Biochemist: Which surface of ClpS, the ATP-dependent Clp protease adapter protein, does this 78-residue minibinder cover? Here are the starting sequences.
Target, ClpS: MTEHGFADVADPVVAPAKEKQKKRENKKQPRYNVILWDDDDHSYDYVIGMMRKLFGHTIDRGFVIARQVDSQGKAICLTTTMEHAELKRDQIHAFGKDRHIDRCKGSMKATIEPAPGE
Binder, starting design: MSEMEEFLSFSEEIVREYGEEFLKRARGYFSDKMLRKFEQMIERFLNISDDDEEEMALYLYIIILFVKEMAAEEKKSQ

Here is the predicted structure of the unmutated complex.
Amino acid sequence: MTEHGFADVADPVVAPAKEKQKKRENKKQPRYNVILWDDDDHSYDYVIGMMRKLFGHTIDRGFVIARQVDSQGKAICLTTTMEHAELKRDQIHAFGKDRHIDRCKGSMKATIEPAPGE
Amino acid sequence: MSEMEEFLSFSEEIVREYGEEFLKRARGYFSDKMLRKFEQMIERFLNISDDDEEEMALYLYIIILFVKEMAAEEKKSQ
Repeated sequence: MTEHGFADVADPVVAPAKEKQKKRENKKQPRYNVILWDDDDHSYDYVIGMMRKLFGHTIDRGFVIARQVDSQGKAICLTTTMEHAELKRDQIHAFGKDRHIDRCKGSMKATIEPAPGE
Repeated sequence: MSEMEEFLSFSEEIVREYGEEFLKRARGYFSDKMLRKFEQMIERFLNISDDDEEEMALYLYIIILFVKEMAAEEKKSQ
């Protein structure tokens, strides 16, 4: 028996206790995602600037979020406590229109939702 | 002249002189919605005051991120 022991790597999928811990951790420390929703009336620099100003994200992280919004219809800006997420949603709704886009009528849309596994 | 100032000046000339050719090429790789957002950002970049180097650098960096994304999409289609 000289093998390296990988014969018994049954896969890391055997973890029923992790599912219980995950569920309990969610109840004990509920976390919320702040979701930014796509629209046609805000530019990438608007989104990146908003991510920097409201969330302290780097330019690179703001770009990733803007790309996800554009390609996937939505993106997570932050995962945090419920009250903090509500504040950030309200800050997004108050951020204002993209002044360089004449047809833009206001802020982007944001919502909050419970984070999976937290 | 600093390397950043040379880079910004060269990059502004590239964006201004070749912007239409870049957008034509990019239409093969990005959706019309994404290209419209990109065009809006380029228009803003070209209207930034020459003495606001920090804002120019921000917008140029974002433009470079778009170009890198386009190059990555080209590799996937090859």

Structural biologist: It covers a patch with two characters. One side is acidic, with D38, D39 and D40 in a loop and D45 and D70 in helices. The other is largely nonpolar, with I48, I59 and F63, and Y44 and R67 lie close by. The binder's second helix brings K33 and K37 to the acids, while its third helix lays L58, I62, L65 and F66 over the nonpolar part. Everything said here about structure and binding is computed; none of it has been measured at the bench.

Biochemist: The first design has four swaps: K to L at position 33, Q to E at 40, Y to F at 61 and F to L at 66. K33 forms salt bridges with the target's D38, D40 and D70, and Q40 only grazes S43 and I101. Y61 packs on I59 and D60 and hydrogen-bonds to D60, while F66 packs on Y44 and F63. Does the set raise predicted binding?

Structural biologist: It doesn't; predicted binding falls by a large margin, and the baseline stays. The model finds no reliable placement for the new side chains. K33L removes a positive charge facing three acids, which may contribute, but four swaps came together.

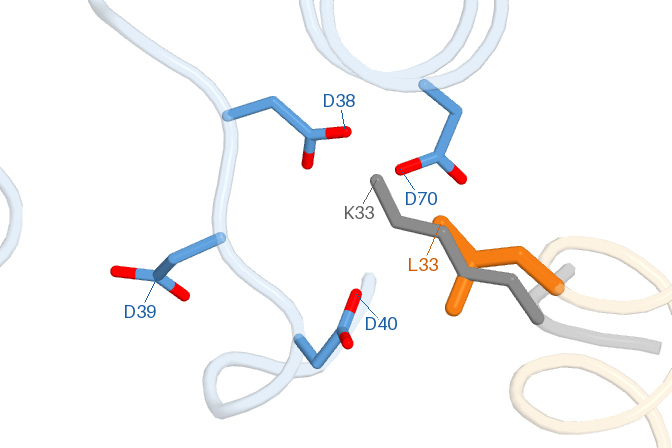
K to L at position 33, with the old side chain gray, the new one orange and target residues D38, D39, D40 and D70 blue. These views use one predicted model apiece and draw its polar contacts as dashes; the text follows the consensus of the predictions, so the two can differ.

Biochemist: Next, also on the starting design: R to M at 44, L to I at 58, Y to F at 61 and F to H at 66. R44 has salt bridges with D45 and D98, a hydrogen bond to S43 and packing on D45 and H100. L58 packs on I59; Y61 and F66 are as before. Would one expect this variant's predicted binding to fall below the baseline's?

Structural biologist: Yes, the model predicts a large drop, so the baseline holds. Again the modelled interface is not dependable. Losing R44's charge beside D45 and D98 is one plausible factor, though the swaps can't be separated.

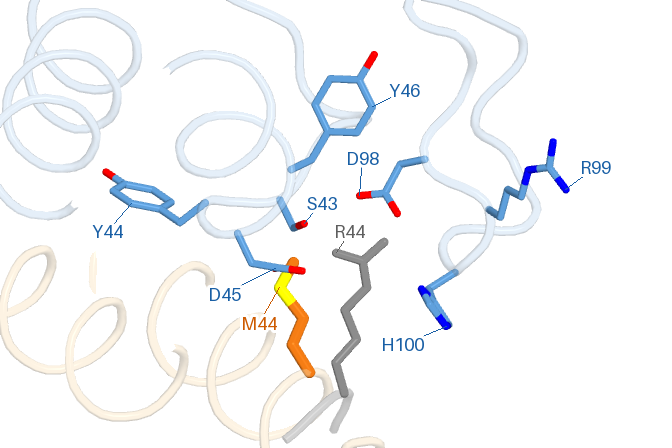
R to M at position 44, laid onto the earlier design's pose, near target residues S43, D45, D98 and H100.

Biochemist: Now K to N at 33, M to L at 34 and Q to T at 40. K33 has its three salt bridges, M34 packs on R67, and Q40 makes only slight contact. Should this set be avoided?

Structural biologist: Yes, predicted binding drops, though less severely than in the first two designs. The baseline is unchanged, and the new contacts can't be trusted. Asparagine is polar but uncharged, so it can't replace lysine's salt bridges; that may be part of the loss.

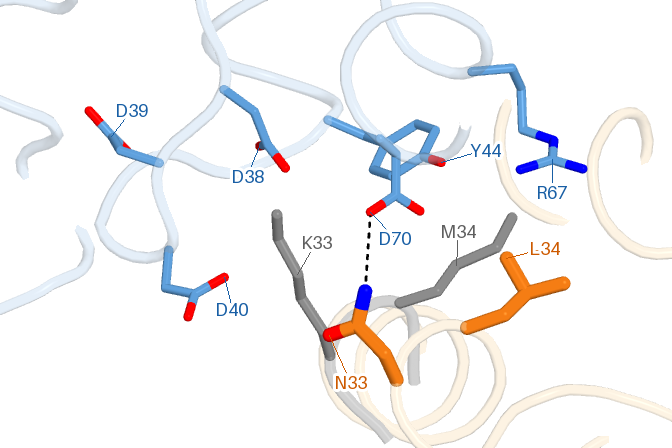
K to N at position 33 and M to L at position 34, near target residues D38, D40, R67 and D70.

Biochemist: A single swap on the starting design: M to Y at position 34, in the second helix, where M34 packs on R67. Does it cost us anything in predicted binding?

Structural biologist: No, it gains, and this design becomes the baseline. Y34 still packs on R67. Elsewhere, K37 now hydrogen-bonds to the backbone of H42 but loses its salt bridge with D70, and E55 forms one with R99. R36 also no longer sits near the like-charged R103. A broad aromatic ring may suit the arginine better than methionine does.

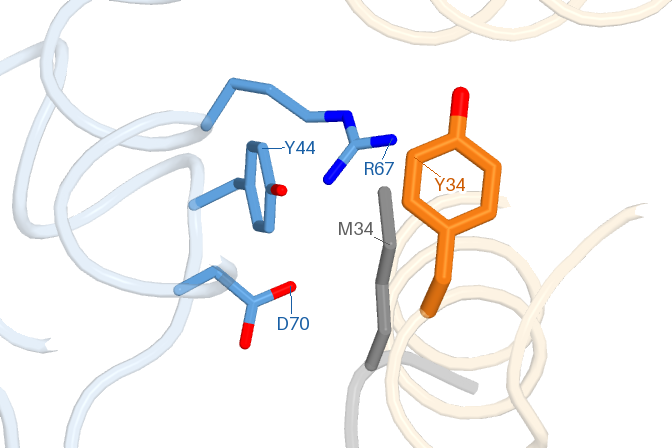
M to Y at position 34, near target residues Y44, R67 and D70.

Biochemist: On that new baseline: Y to Q at 34, R to W at 44, Y to E at 61 and E to M at 69. Y34 packs on R67. R44 bonds to S43 and D45 and packs on H100. Y61 packs on I59 and D60 and hydrogen-bonds to D60, and E69 has a salt bridge with R67. Would you kindly tell me whether this is a predicted improvement?

Structural biologist: No, it is a large predicted step backward, and the baseline stays. Q34 makes only light contacts, W44 packs on S43, H100 and I101 without the link to D45, and E61 keeps only I59. M69 packs on F63 and R67, and K37 regains its salt bridge with D70. E61 puts a negative charge near D60, which may hurt, but no single swap can be blamed.

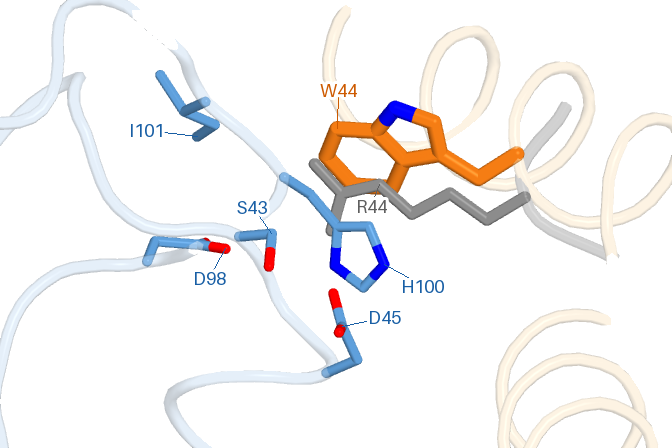
R to W at position 44, near target residues S43, D45, H100 and I101.

Biochemist: Then K to M at position 33, alone. In the baseline, K33 has salt bridges with D38 and D70, and it hydrogen-bonds to D70's backbone and packs on that residue. Does the swap weaken or strengthen predicted binding?

Structural biologist: It weakens it, plainly, and the baseline stands. M33 just brushes D40 and D70. K37 picks up a salt bridge with D70 but gives up its hydrogen bond to H42's backbone. Methionine has no charge to offer the acids, which likely explains the loss.

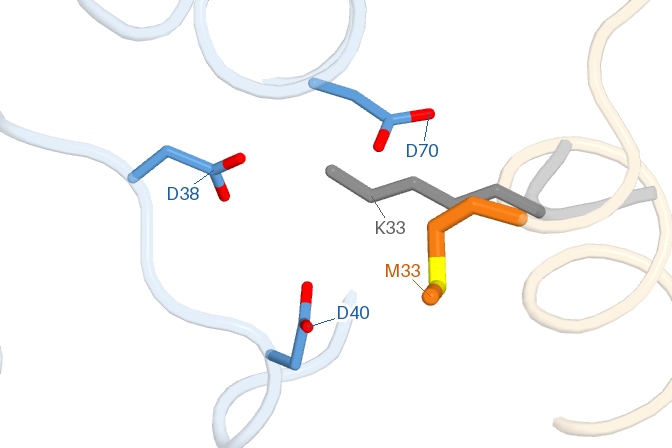
K to M at position 33, near target residues D38, D40 and D70.

Biochemist: Another single swap: F to Y at position 66, in the third helix, where F66 packs on Y44 and F63. Does it raise predicted binding?

Structural biologist: It doesn't; it lowers it greatly, and the baseline remains. The model gives no firm position for Y66. The added hydroxyl may be unwelcome in a mostly nonpolar contact.

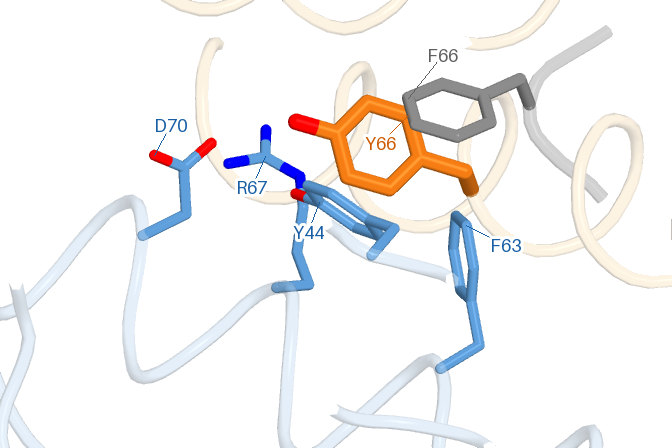
F to Y at position 66, laid onto the earlier design's pose, near target residues Y44, F63 and R67.

Biochemist: Three swaps now: F to H at 30, L to W at 58 and E to A at 69. F30, in a loop, barely reaches R67; L58 packs on I59; E69 packs on R67 and forms a salt bridge with it. Would one expect this variant's predicted binding to fall below the baseline's?

Structural biologist: No; much stronger binding is predicted, and this becomes the baseline. W58 spreads over D45, I48, G49 and I59, while H30 has no steady contact. A69 packs on F63, and E73 takes up a salt bridge with R67, though E55 loses its own with R99. Tryptophan's larger surface may help, but the credit belongs to the set.

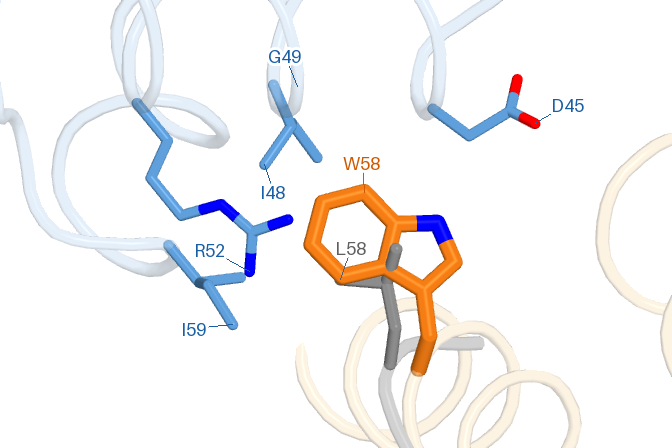
L to W at position 58, near target residues D45, I48, G49 and I59.

Biochemist: From there: R to L at 44, Y to F at 61, A to P at 69 and K to R at 76. R44 bonds to S43 and D45 and packs on H100. Y61 packs on I59 and hydrogen-bonds to D60, A69 packs on F63, and K76 has no steady contact. Should this set be avoided?

Structural biologist: Yes, predicted binding drops sharply, and the baseline stays. L44 keeps only H100, F61 keeps only I59, P69 scarcely meets R67, and R76 still contacts nothing steadily. Proline tends to disrupt helices, so P69 is one suspect among four.

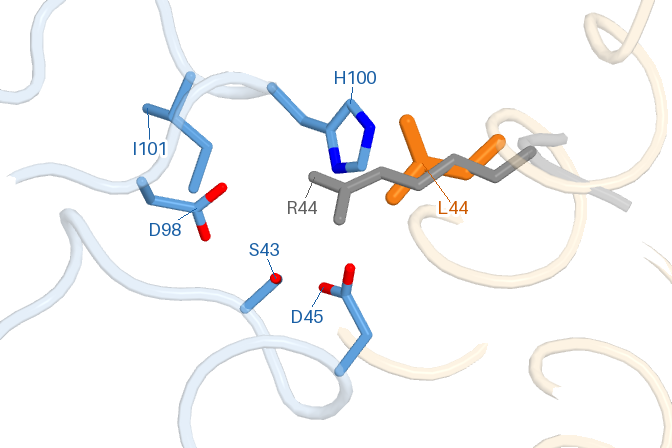
R to L at position 44, near target residues S43, D45 and H100.

Biochemist: S to A at position 11, in the first helix, where S11 has no steady target contact. Does it cost us anything in predicted binding?

Structural biologist: No cost; predicted binding holds about level, and the baseline is kept. A11 doesn't touch the target either, which fits the flat result.

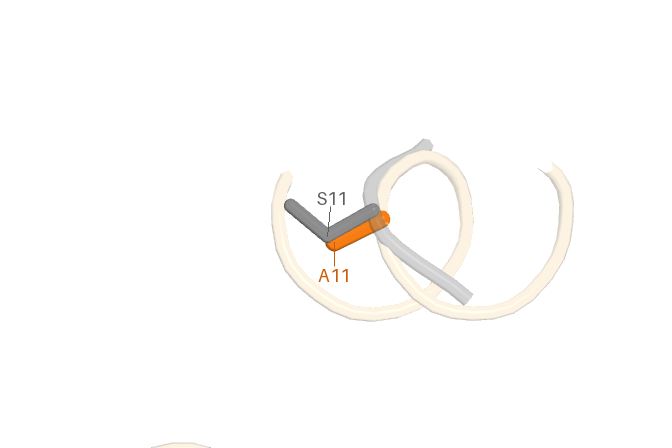
S to A at position 11, with no target residue close enough to be drawn.

Biochemist: Y to R at position 61, alone. Y61 packs on I59 and hydrogen-bonds to D60. Is the variant predicted to be an improvement?

Structural biologist: No, a plain step backward is predicted, so the baseline stays. R61 still packs on I59 and even gains a salt bridge with D60, but W58 stops packing on D45. The contacts at position 61 don't explain the loss; the change at W58 may be part of it.

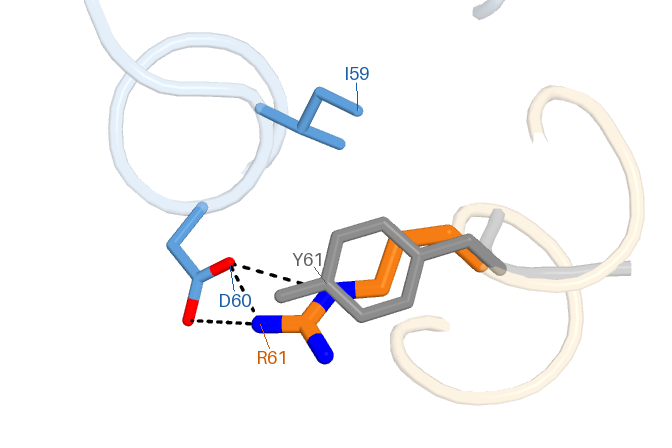
Y to R at position 61, near target residues I59 and D60.

Biochemist: Four swaps: R to Y at 44, I to R at 62, L to V at 65 and A to K at 69. R44 bonds to S43 and D45 and packs on H100, I62 packs on D45 and I48, L65 packs on I59, D60 and F63, and A69 packs on F63. Do they weaken or strengthen predicted binding?

Structural biologist: They weaken it by a wide margin, and the baseline holds. None of the new side chains is placed with confidence. I62R sets a charge beside nonpolar I48, a possible cause that this combination can't isolate.

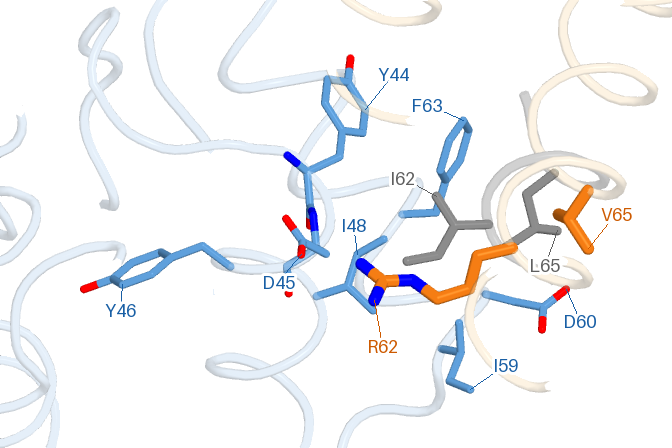
I to R at position 62 and L to V at position 65, laid onto the earlier design's pose, near target residues D45, I48, I59 and F63.

Biochemist: K to F at 33, Y to F at 34 and F to N at 66. K33 has salt bridges with D38 and D70, Y34 packs on R67, and F66 packs on Y44 and F63. Does this raise predicted binding?

Structural biologist: It doesn't; the predicted loss is large, and the baseline is unchanged. The modelled contacts are too uncertain to read. F66N places a polar side chain where a nonpolar one packed, which may matter, but so may the others.

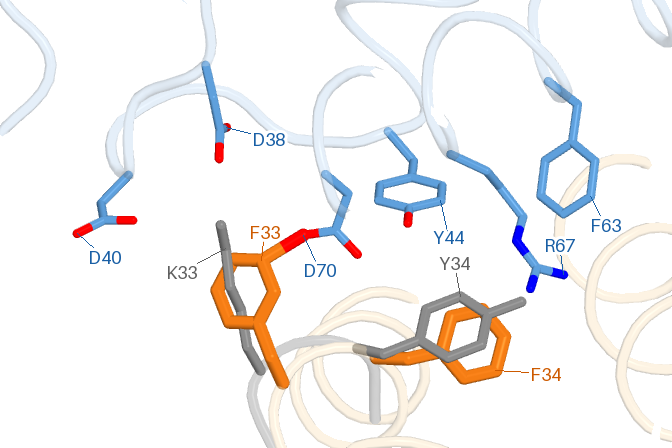
K to F at position 33 and Y to F at position 34, near target residues D38, D40, R67 and D70.

Biochemist: M to V at 41, N to A at 47 and Y to R at 61. M41 packs on D45, N47 has no steady contact, and Y61 holds I59 and D60. Would one expect this variant's predicted binding to fall below the baseline's?

Structural biologist: Yes, the model predicts a large loss, and the baseline stays. V41 has only faint contact with Y44 and D45, and A47 has none. R61 again pairs with D60, and R44 adds a salt bridge with D98. Y61R alone also lowers predicted binding, but these contacts don't show why the set fares so badly.

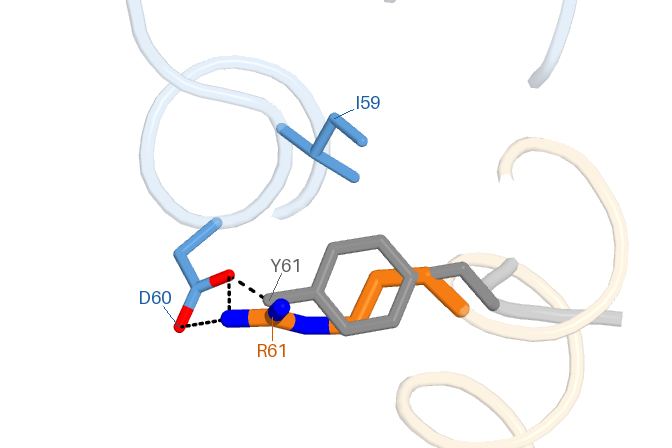
Y to R at position 61 in the three-swap design, near target residues I59 and D60.

Biochemist: M to D at 41, R to N at 44, L to M at 65 and K to D at 76. M41 packs on D45, R44 bonds to S43 and D45 and packs on H100, L65 packs on I59, D60 and F63, and K76 makes no steady contact. Should this set be avoided?

Structural biologist: Yes, predicted binding drops heavily, and the baseline remains. The pose is unreliable at all four positions. M41D sets a negative charge near D45, so repulsion is one possible reason.

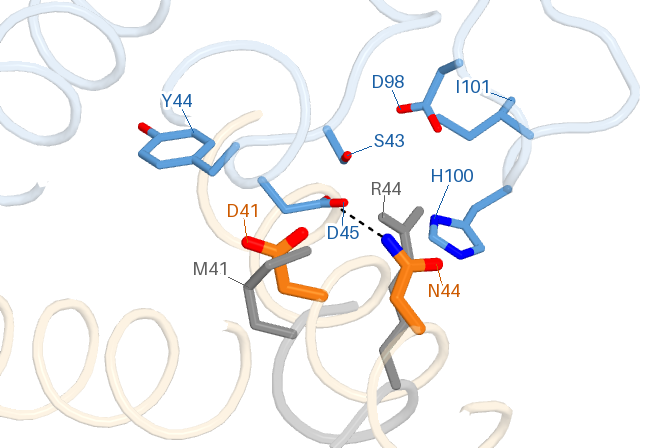
R to N at position 44 and M to D at position 41, near target residues S43, D45, D98 and H100.

Biochemist: G to L at 28, L to V at 35, M to V at 41 and R to H at 44. G28 and L35 have no steady target contact, M41 packs on D45, and R44 bonds to S43 and D45 and packs on H100. Does the set cost us anything in predicted binding?

Structural biologist: No, it gains, plainly, and becomes the baseline. H44 hydrogen-bonds to D45 and packs on D45 and H100, while V41 touches its neighbors only lightly. L28 and V35 stay off the target. E55 regains its salt bridge with R99, but E73 loses the one with R67, and A69 leaves F63. With contacts both won and lost, the source of the gain is unclear.

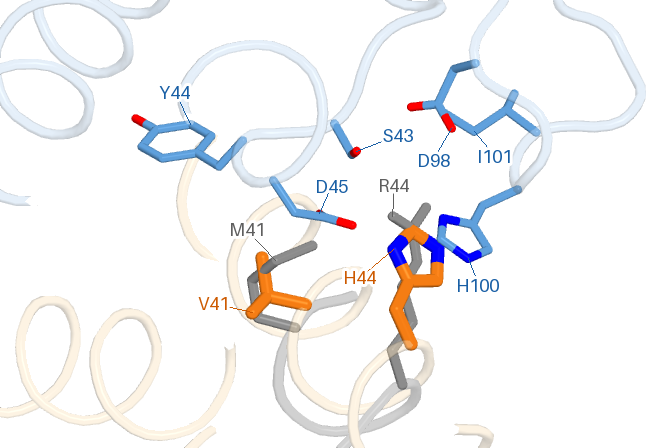
R to H at position 44 and M to V at position 41, near target residues S43, Y44, D45 and H100.

Biochemist: K to R at position 33, alone. K33 has salt bridges with D38 and D70, plus a hydrogen bond to D70's backbone. Would you kindly say whether this is a predicted improvement?

Structural biologist: No, it is predicted to be roughly equal, so the baseline is kept. R33 forms salt bridges with D38, D40 and D70. Both side chains are positively charged, which probably explains the similar result.

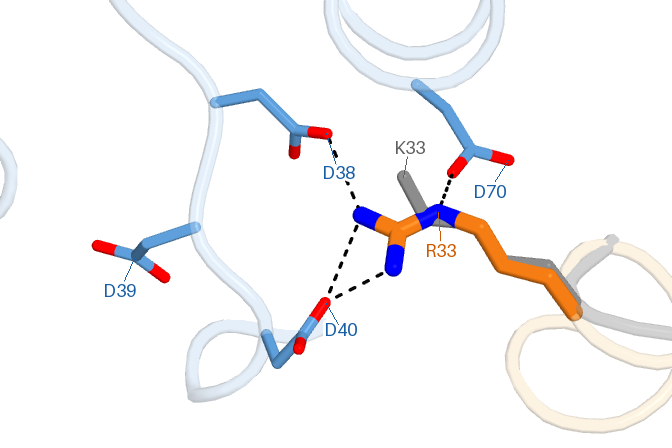
K to R at position 33, near target residues D38, D40 and D70.

Biochemist: K to V at 37, W to F at 58, Y to H at 59 and Y to I at 61. K37 hydrogen-bonds to H42's backbone and packs on Y44, and W58 covers D45, I48, G49 and I59. Y59 packs on and hydrogen-bonds to D45, and Y61 does the same with D60 while also packing on I59. Do the swaps weaken or strengthen predicted binding?

Structural biologist: They weaken it severely, and the baseline stays. V37 keeps only Y44, F58 loses G49, H59 keeps its D45 contacts, and I61 keeps only I59. E55 also loses R99. The lost hydrogen bonds at 37 and 61 may contribute, in unknown shares.

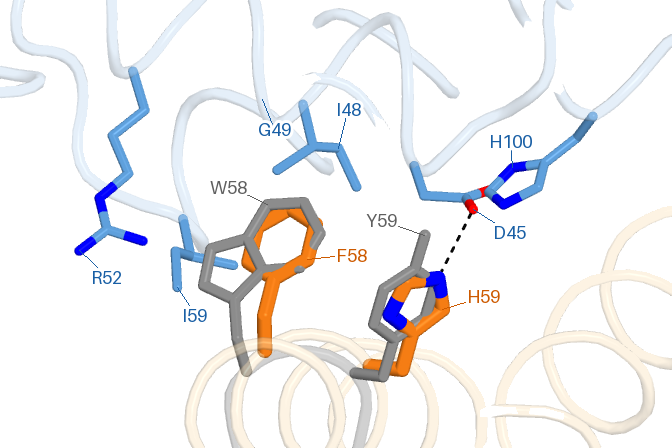
W to F at position 58 and Y to H at position 59, near target residues D45, I48, G49 and I59.

Biochemist: K to L at position 37, alone, with K37 bonded to H42's backbone and packed on Y44. Does it raise predicted binding?

Structural biologist: It doesn't; it lowers it by a large margin, and the baseline stands. L37 packs on Y44 and D70 but can't hydrogen-bond to H42, and K33 loses its hydrogen bond to D70's backbone. Losing lysine's polar, charged end is the likely reason.

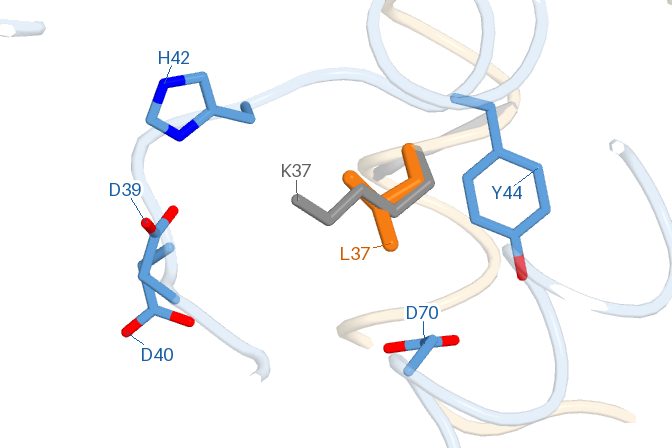
K to L at position 37, near target residues D39, D40, H42, Y44 and D70.

Biochemist: Which design finishes best?

Structural biologist: The one that brought in G28L, L35V, M41V and R44H, on top of M34Y, F30H, L58W and E69A. Its predicted binding is far stronger than the starting design's.
Final design: MSEMEEFLSFSEEIVREYGEEFLKRARLYHSDKYVRKFEQVIEHFLNISDDDEEEMAWYLYIIILFVKAMAAEEKKSQ

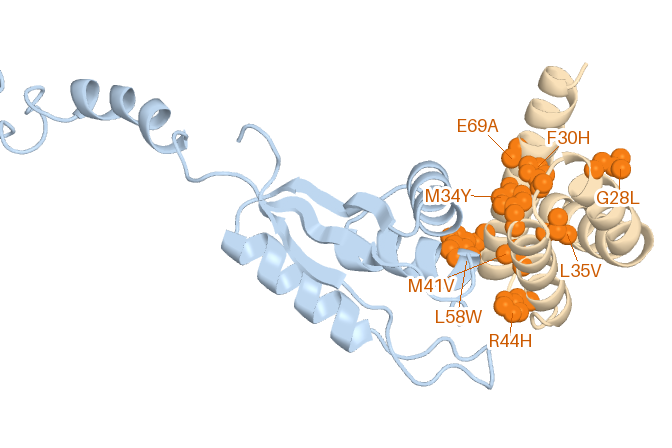
The whole final complex, with the target pale blue, the binder pale orange and the side chains that differ from the start shown as orange spheres.

Biochemist: So what does this target want from a binder?

Structural biologist: The predictions favor positive charge facing the acids. Position 33 accepts K or R, but M alone lowers predicted binding, and L, N and F appear only in losing sets. Position 37 wants K: L alone is very costly in the predictions, and V sits in a losing set.

Biochemist: And the aromatic positions?

Structural biologist: Keep Y at 34, which beats M directly, and F at 66, where even Y brings a large predicted loss. Keep Y at 61 too: R alone is predicted to be worse despite its salt bridge, and F, E and I appear only in losing sets. W at 58 arrived with a large predicted gain, but alongside two other swaps. Leave 62 and 65 as I and L, since the sets that changed them lose heavily.

Biochemist: Where is the advice weakest?

Structural biologist: At 41, 44 and 69. H44 and A69 came in with winning sets, so their own effects are unknown, and V41 appears in both a winning and a losing set. What the predictions advise against is clearer: uncharged side chains at 33 and 37, and, with less certainty, polar or charged ones within the nonpolar patch.